# Minibinder mutations against a glyoxalase superfamily protein

The target is a glyoxalase/bleomycin resistance protein/dioxygenase superfamily protein from the Terrabacteria group, or possibly one domain of it.

Target sequence: MSEQPYFHIGVVVADLESAIEYYSRIHGLEFTKPAHVTNPRLEDPHPHEQVVHVAFSKQGPPYYELIESDGDEGIFSTANEGRILYLGLWEPDMEGRLEALQAEGIAVEAASRSAEGATPGWIITEPDALGVRYEYVDLAEKQAIETWIETDEFPGL

Starting binder sequence: MSKVEKALEAVERELEQIRRMYKAALEAASPSSKKSVERYFSPIIRELKRLRRKGKRLKREEERQ

The two are predicted to dock like this:
């Protein structure tokens, strides 16, 4: 893993507004305005479009990312509601990451691609032996995501 | 190296990184915001420590089989 990358924590929640209230009260966090984020080609495992309802903590890095559950299948399903779904890291070399995961026999549970792109913008690994998933987010997205957090203006990632 | 050992090493690296980020945030914080920094980082550190304890327990179990 790269030293001192963006580190965020992803949590799938049943109701985004309730979770924002809870995390604000219990952890002293402020959150972005909720946004609808389109994943035009989400592979978890079969390709489909999925729009997710999300908010980021204003505090960070590391940031809390709250993601409202959607449906009964896939990475953001109700089955994955919990305390922490993944630990998230910036990845400067997504293709190299995919090759390294394959060489180590670590499955990718979810990958999000543009409609035209071959390289995913982010991936989430299967749970490891401790039950931890890792999300790798293309470092090229860092400025856009941090600008969104700072300004509450979602750029349509 | 076993899958448990690899997962434990990953958690140890993340805990070291988050502790460095915590120290830097405390050093940068005004006196009035230090408590907010502690509230934000404490649950993250606590969770990583819990995962480390789980990993150490599972490693001991592997060594006994």
């Amino acid at each position: 893993m790269s030293e001192q990358p963006y580190f965020h924590i992803g949590v799938v929640v049943a109701d985004l507004e309730s979770a924002i209230e809870y995390y604000s009260r219990i952890h002293g966090l402020e959150f972005t305005k909720p946004a609808h984020v389109t994943n035009p080609r989400l592979e978890d495992p079969h390709p489909h479009e999925q729009v997710v309802h999300v908010a980021f903590s204003k505090q960070g890095p590391p940031y809390y990312e709250l993601i409202e559950s959607d449906g009964d299948e896939g990475i953001f399903s109700t089955a994955n509601e919990g305390r922490i779904l993944y630990l998230g890291l910036w990845e400067p070399d997504m293709e190299g990451r995919l090759e390294a995961l394959q060489a180590e026999g670590i499955a990718v549970e979810a990958a999000s691609r543009s409609a035209e792109g071959a390289t995913p913008g982010w991936i989430i690994t299967e749970p490891d032996a401790l039950g931890v998933r890792y999300e790798y987010v293309d470092l090229a997205e860092k400025q856009a995501i941090e600008t969104w957090i700072e300004t509450d203006e979602f750029p349509g990632l | 190296m076993s899958k448990v050992e690899k997962a434990l090493e990953a958690v140890e690296r993340e805990l070291e990184q988050i502790r460095r980020m915590y120290k830097a945030a405390l050093e940068a914080a005004s006196p009035s915001s230090k408590k907010s920094v502690e509230r934000y980082f404490s649950p993250i550190i606590r969770e990583l420590k819990r995962l480390r304890r789980k990993g150490k327990r599972l490693k001991r179990e592997e060594e006994r089989q």

Every structure here is predicted, and every binding outcome is computed from those structures rather than measured.

## R39P+L51V

Both mutations fall in binder helix 2, where Arg39 hydrogen-bonds to the backbone of target Arg25 and rests against target His27, and Leu51 touches target Val132. With R39P+L51V, the predicted verdict is weaker binding, so the starting sequence remains the working design.

Pro39 still meets target His27 but loses the hydrogen bond, while Val51 touches target Leu130 and Val132. The missing bond and proline's tendency to strain a helix are plausible causes.

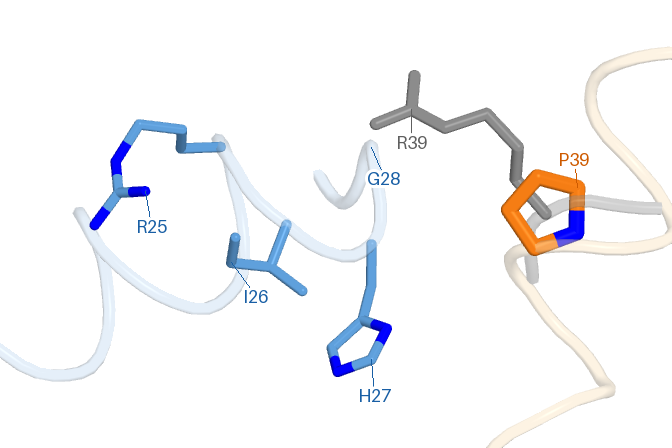
R39P near target Arg25 and His27, with the old side chain in gray, the new one in orange and target residues in blue. In every panel, a dashed line is a polar contact in that particular model; some don't hold up in repeat predictions, and the text doesn't count them.

## R39G+F41Y

This design replaces binder Arg39, the partner of target Arg25 and His27, along with binder Phe41, which lies against target Pro62. Against the working design, it likely loses on binding.

Gly39 hydrogen-bonds to target His27 through its backbone. Tyr41 keeps target Pro62 and bonds to the backbone of target Pro61. These gains may not repay the loss of arginine's contacts and the flexibility glycine adds.

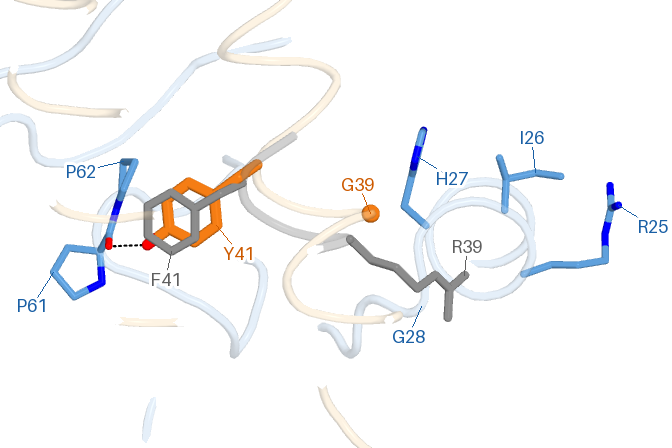
R39G+F41Y with target Arg25, His27, Pro61 and Pro62.

## R13M+F41G

Binder Arg13, in helix 1, only grazes target Met1, while binder Phe41 covers target Pro62. Per the model, R13M+F41G probably lowers affinity sharply.

Neither new residue holds a steady contact, and binder Tyr40 loses its hydrogen bond to the backbone of target Gln59. Replacing a ring with glycine may loosen this part of helix 2, although R13M could contribute.

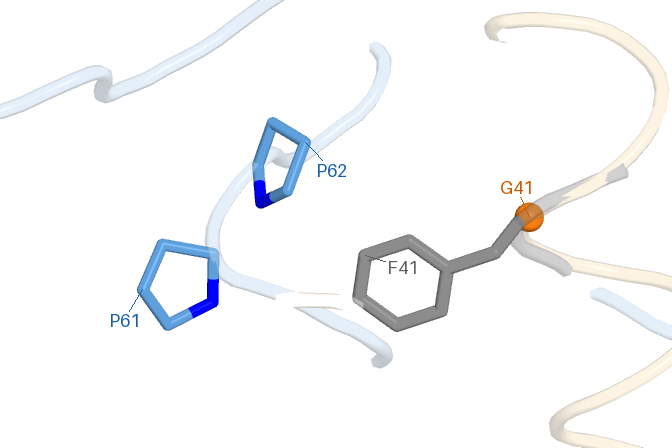
F41G beside target Pro61 and Pro62.

## A7V+I44M

Binder Ala7 in helix 1 sits against target Asp128 and Leu130, and binder Ile44 in helix 2 meets the target's strand residues Ile9 and Tyr64. A7V+I44M greatly weakens predicted binding.

The binder can no longer be placed with confidence, so its new contacts are unknown. One reading is that these sites fit too closely for a branched valine or a longer methionine.

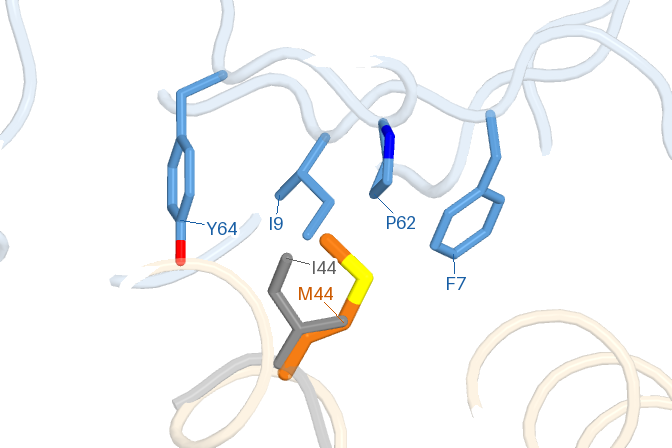
I44M laid onto the earlier design's pose, with target Phe7, Ile9, Pro62 and Tyr64.

## P43A+R50K

In binder helix 2, Pro43 touches target His27, and Arg50 lies near another positive charge, target Arg83. The computed effect of P43A+R50K, judged against the working design, is a reduction in binding.

Ala43 still touches target His27, and Lys50 leaves the like charges close together. The contacts do not explain the loss.

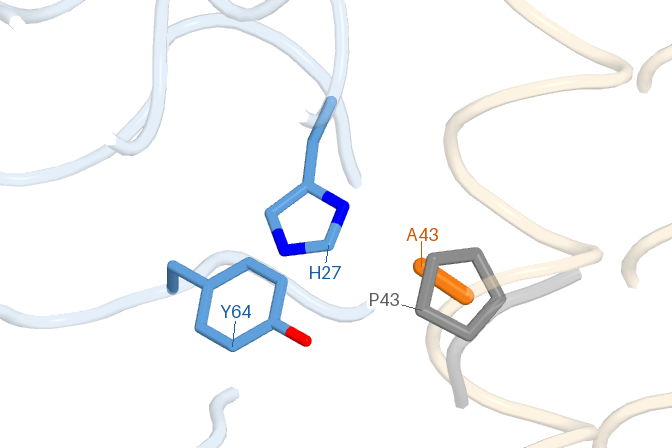
P43A beside target His27 and Tyr64.

## E14F+Q17L

In binder helix 1, Glu14 brushes target Phe7, Leu87, Leu89 and Tyr134, and Gln17 rests on target Pro5. If E14F+Q17L is introduced, binding is expected to suffer.

Phe14 settles against the residues that glutamate only brushes, and binder Val11 gains target Leu130, but Leu17 has no lasting contact. The loss at position 17 may outweigh the added hydrophobic packing.

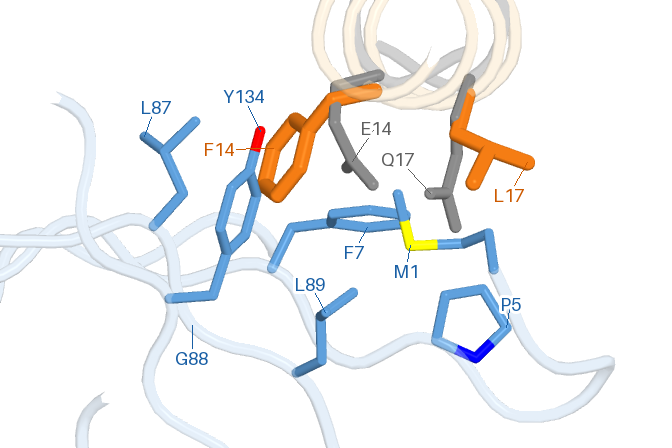
E14F+Q17L with target Pro5, Phe7, Leu87, Leu89 and Tyr134.

## R50V+K54D

Binder Arg50 lies near target Arg83. Farther along helix 2, Lys54 leans on target Leu130 and hydrogen-bonds to its backbone. R50V+K54D is predicted to lose to the working design on binding.

Val50 removes the like-charge pairing but finds no partner, Asp54 hardly reaches target Leu130, and binder Tyr40 loses its bond to target Gln59. An aspartate side chain cannot donate a hydrogen bond to a backbone carbonyl as lysine can, which may cost more than the relieved repulsion returns.

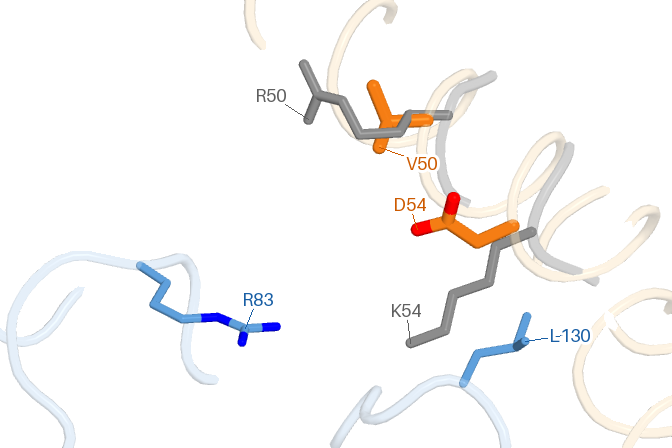
R50V+K54D with target Arg83 and Leu130.

## V4F+P43Q

Binder Val4, early in helix 1, just reaches target Ala129, and binder Pro43 touches target His27. The model indicates that V4F+P43Q probably lowers affinity by a wide margin.

Phe4 lies against target Ala129, while Gln43 hydrogen-bonds to target His27 and also meets target Tyr64. Binder Lys3 and Ala10 gain target Ala129 and Tyr134, respectively. These added contacts leave the decline unexplained.

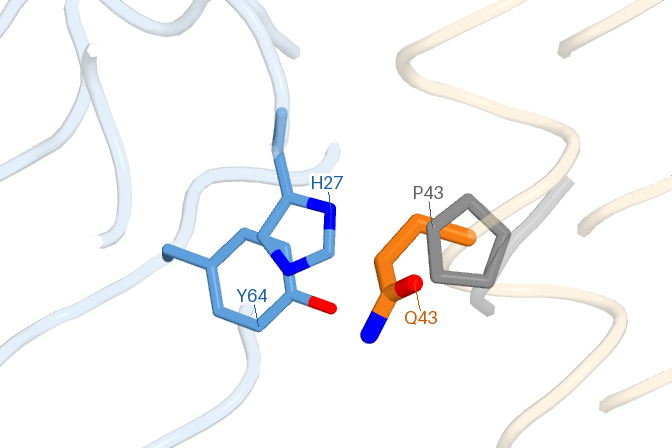
P43Q beside target His27 and Tyr64.

## A10M+E14F

Binder Ala10 and Glu14 lie a turn apart in helix 1. Both skim target Tyr134, and Glu14 also skims target Phe7, Leu87 and Leu89. A10M+E14F improves predicted binding and becomes the working design.

Met10 packs against target Tyr134, and Phe14 against target Tyr6, Leu87 and Tyr134. Large nonpolar side chains probably suit this leucine and tyrosine surface better than a methyl group and a carboxylate. Because E14F loses when paired with Q17L, the accompanying mutation evidently matters.

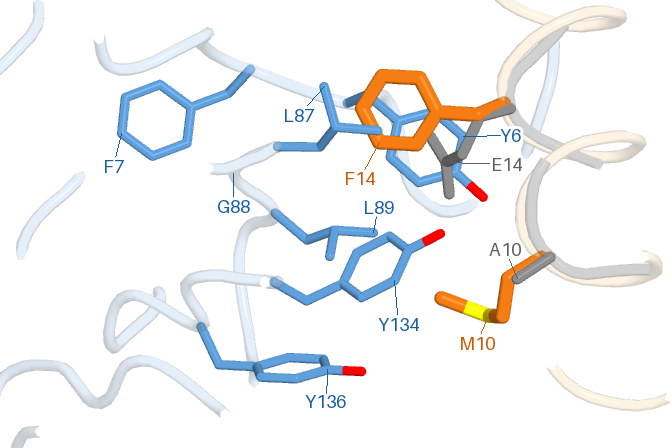
A10M+E14F with target Tyr6, Leu87, Leu89 and Tyr134.

## M10F+K54L

Binder Met10 now touches target Tyr134, and binder Lys54 holds target Leu130 through packing and a hydrogen bond to its backbone. Judged against the new working design, M10F+K54L reduces modelled binding.

Phe10 and Leu54 keep the same packing partners, but the hydrogen bond disappears, as does the salt bridge from binder Glu47 to target Arg83. Binder Tyr40 gains a bond to the backbone of target Tyr63. The polar losses may dominate, consistent with the result for R50V+K54D.

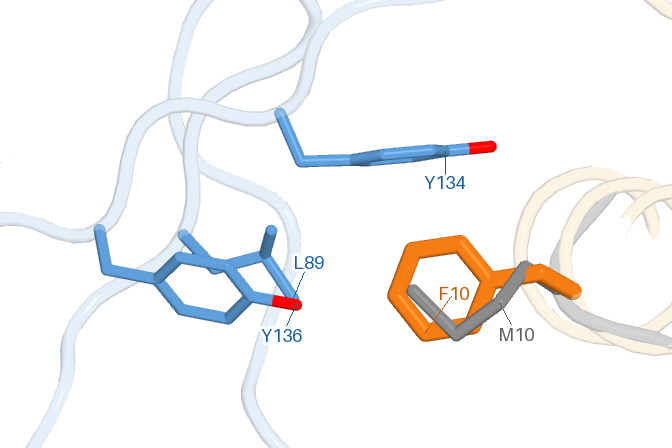
M10F with target Leu89, Tyr134 and Tyr136.

## F14M+Q17F

Binder Phe14 contacts target Tyr6, Leu87 and Tyr134. In this working design, binder Gln17 lies against target Tyr6 and hydrogen-bonds to its backbone. With F14M+Q17F, the predicted verdict is improved binding, and both mutations are carried forward alongside Met10.

Met14 keeps phenylalanine's partners and adds target Leu89, while Phe17 covers target Pro5 and Tyr6. Binder Ile18 and Met21 also gain target Tyr6, and binder Tyr40 gains target Gly60. Binder Glu47 leaves target Ile84, and binder Arg50 is no longer close to target Arg83. A flexible methionine and a nonpolar cluster around target Tyr6 plausibly more than repay glutamine's lost hydrogen bond.

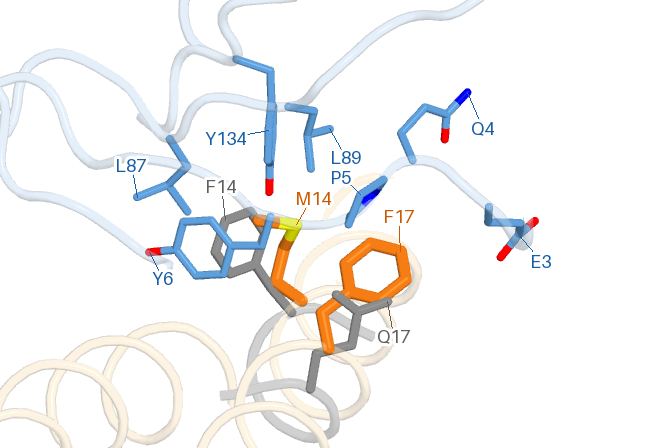
F14M+Q17F with target Pro5, Tyr6, Leu87, Leu89 and Tyr134.

## S36A+Y40H

In binder helix 2, Ser36 has no stable partner. Tyr40 touches target Leu29, Gln59, Gly60 and Tyr64 and hydrogen-bonds to the backbones of target Gln59 and Pro62. In the prediction, S36A+Y40H roughly ties on binding, and the working design stays unchanged.

Ala36 remains out of contact. His40 keeps most of the packing and the bond to target Pro62, loses the bond to target Gln59, and bonds to target Tyr64 through its own backbone. Binder Met14 and Ile18 shift from target Tyr6 to target Phe7. Another polar aromatic ring seems able to do much of tyrosine's job.

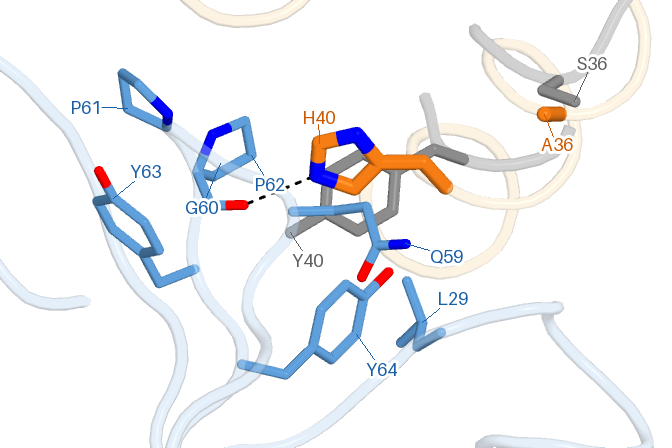
S36A+Y40H with target Leu29, Gln59, Pro62 and Tyr64.

## M21Q+S36A

Binder Met21 in helix 1 spans target Tyr6, Pro61 and Pro62, whereas binder Ser36 makes no steady contact. Per the model, M21Q+S36A probably lowers affinity.

Gln21 retains only target Pro62, and Ala36 adds no contact. Binder Met14 loses target Leu87, binder Tyr40 loses target Gly60, and binder Arg39 loses its bond to target Arg25. Since S36A also appears in the tied design, the likelier cause is a polar amide placed among largely nonpolar rings.

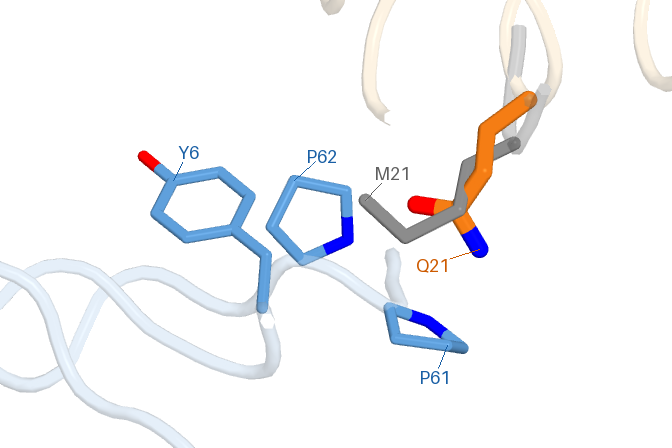
M21Q with target Tyr6, Pro61 and Pro62.

## R13D+R64A

Neither binder Arg13 nor binder Arg64, at the end of helix 2, steadily touches the target in the working design. R13D+R64A weakens predicted binding.

Asp13 meets target Tyr6, and Ala64 stays clear. Binder Met14 loses target Leu89 and Tyr134, and binder Ile18 loses target Tyr6. The charge changes may act indirectly by unsettling the packing of helix 1.

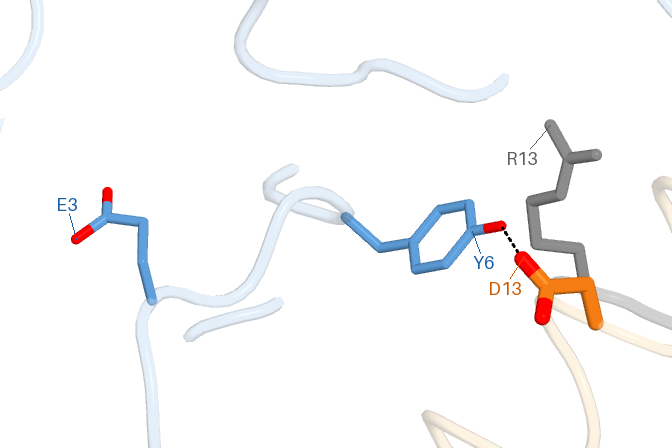
R13D near target Glu3 and Tyr6.

## R13M+M14G

Binder Arg13 has no regular partner, but its neighbor Met14 reaches target Tyr6, Leu87, Leu89 and Tyr134. The expected effect of R13M+M14G, relative to the working design, is a large reduction in binding.

Met13 finds target Met1 and Gln4, while Gly14 only grazes target Tyr6. Binder Met21 and Tyr40 lose target Tyr6 and Gly60, respectively. Glycine probably uncovers the hydrophobic patch and destabilizes the helix, though R13M, present in both this design and R13M+F41G, may share the blame.

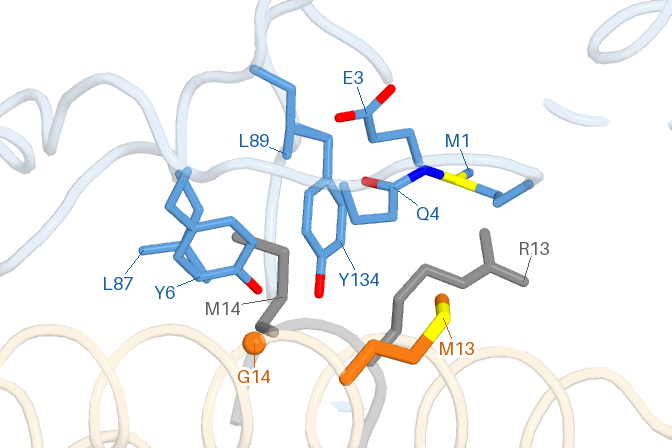
R13M+M14G with target Met1, Gln4, Tyr6, Leu87, Leu89 and Tyr134.

## A7R+V11A

In binder helix 1, Ala7 nestles against target Asp128 and Leu130, and Val11 lightly touches target Leu130 and Tyr134. If A7R+V11A is introduced, binding is predicted to be severely impaired.

No reliable binding arrangement emerges. Arginine might seem a good partner for target Asp128, but this result and that of A7V+I44M suggest little room at binder position 7. Neither design tests that position alone.

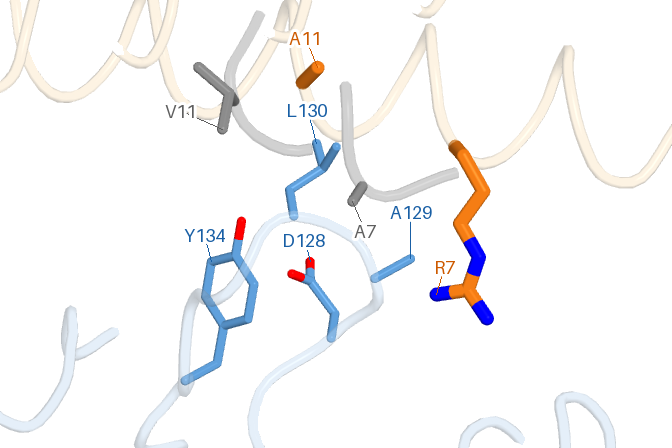
A7R+V11A with target Asp128, Ala129, Leu130 and Tyr134.

## A10M+E14M+Q17F

The best design overall comes from A10M+E14F followed by F14M+Q17F. Its predicted binding is far better than that of the start, and its interface is modelled with confidence.

Final binder sequence: MSKVEKALEMVERMLEFIRRMYKAALEAASPSSKKSVERYFSPIIRELKRLRRKGKRLKREEERQ

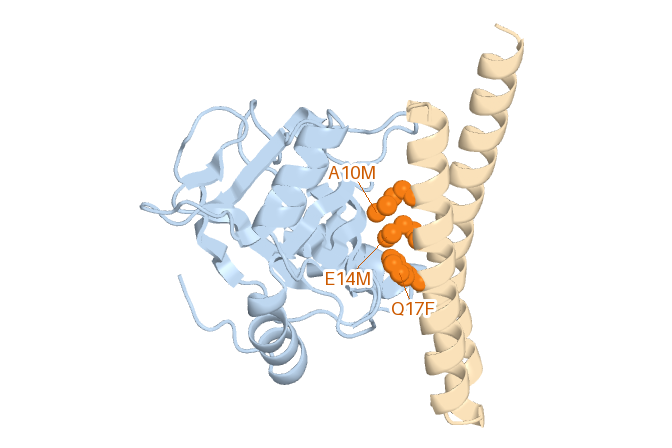
The whole final complex, with the target in pale blue, the binder in pale orange and the side chains that differ from the start as orange spheres.

## What the predictions favor

On binder helix 1, the predictions favor a broad nonpolar face. Met10 and Met14 cover the target's strand patch of Leu87, Leu89 and Tyr134, while Phe17, Ile18 and Met21 gather around target Tyr6 and the nearby prolines. Binder position 7, against target Asp128 and Leu130, appears best kept as small as alanine.

On binder helix 2, they favor side chains that hydrogen-bond to the backbone of target loops: Arg39 to target Arg25 and Ile26, tyrosine or histidine at position 40 to target Pro62, and Lys54 to target Leu130. Binder Ile44 adds aliphatic packing on target Ile9 and Tyr64, as binder Leu51 does on target Val132.

Because the mutations come in pairs, preferences at single binder positions are inferences. With that limit, the predictions disfavor bulk at 7, glycine at 14, 39 or 41, proline at 39, glutamine at 21, and replacement of Arg13, Pro43 or Lys54. They favor filling the hydrophobic patch while keeping the hydrogen bonds of helix 2, and extra contacts elsewhere do not reliably help.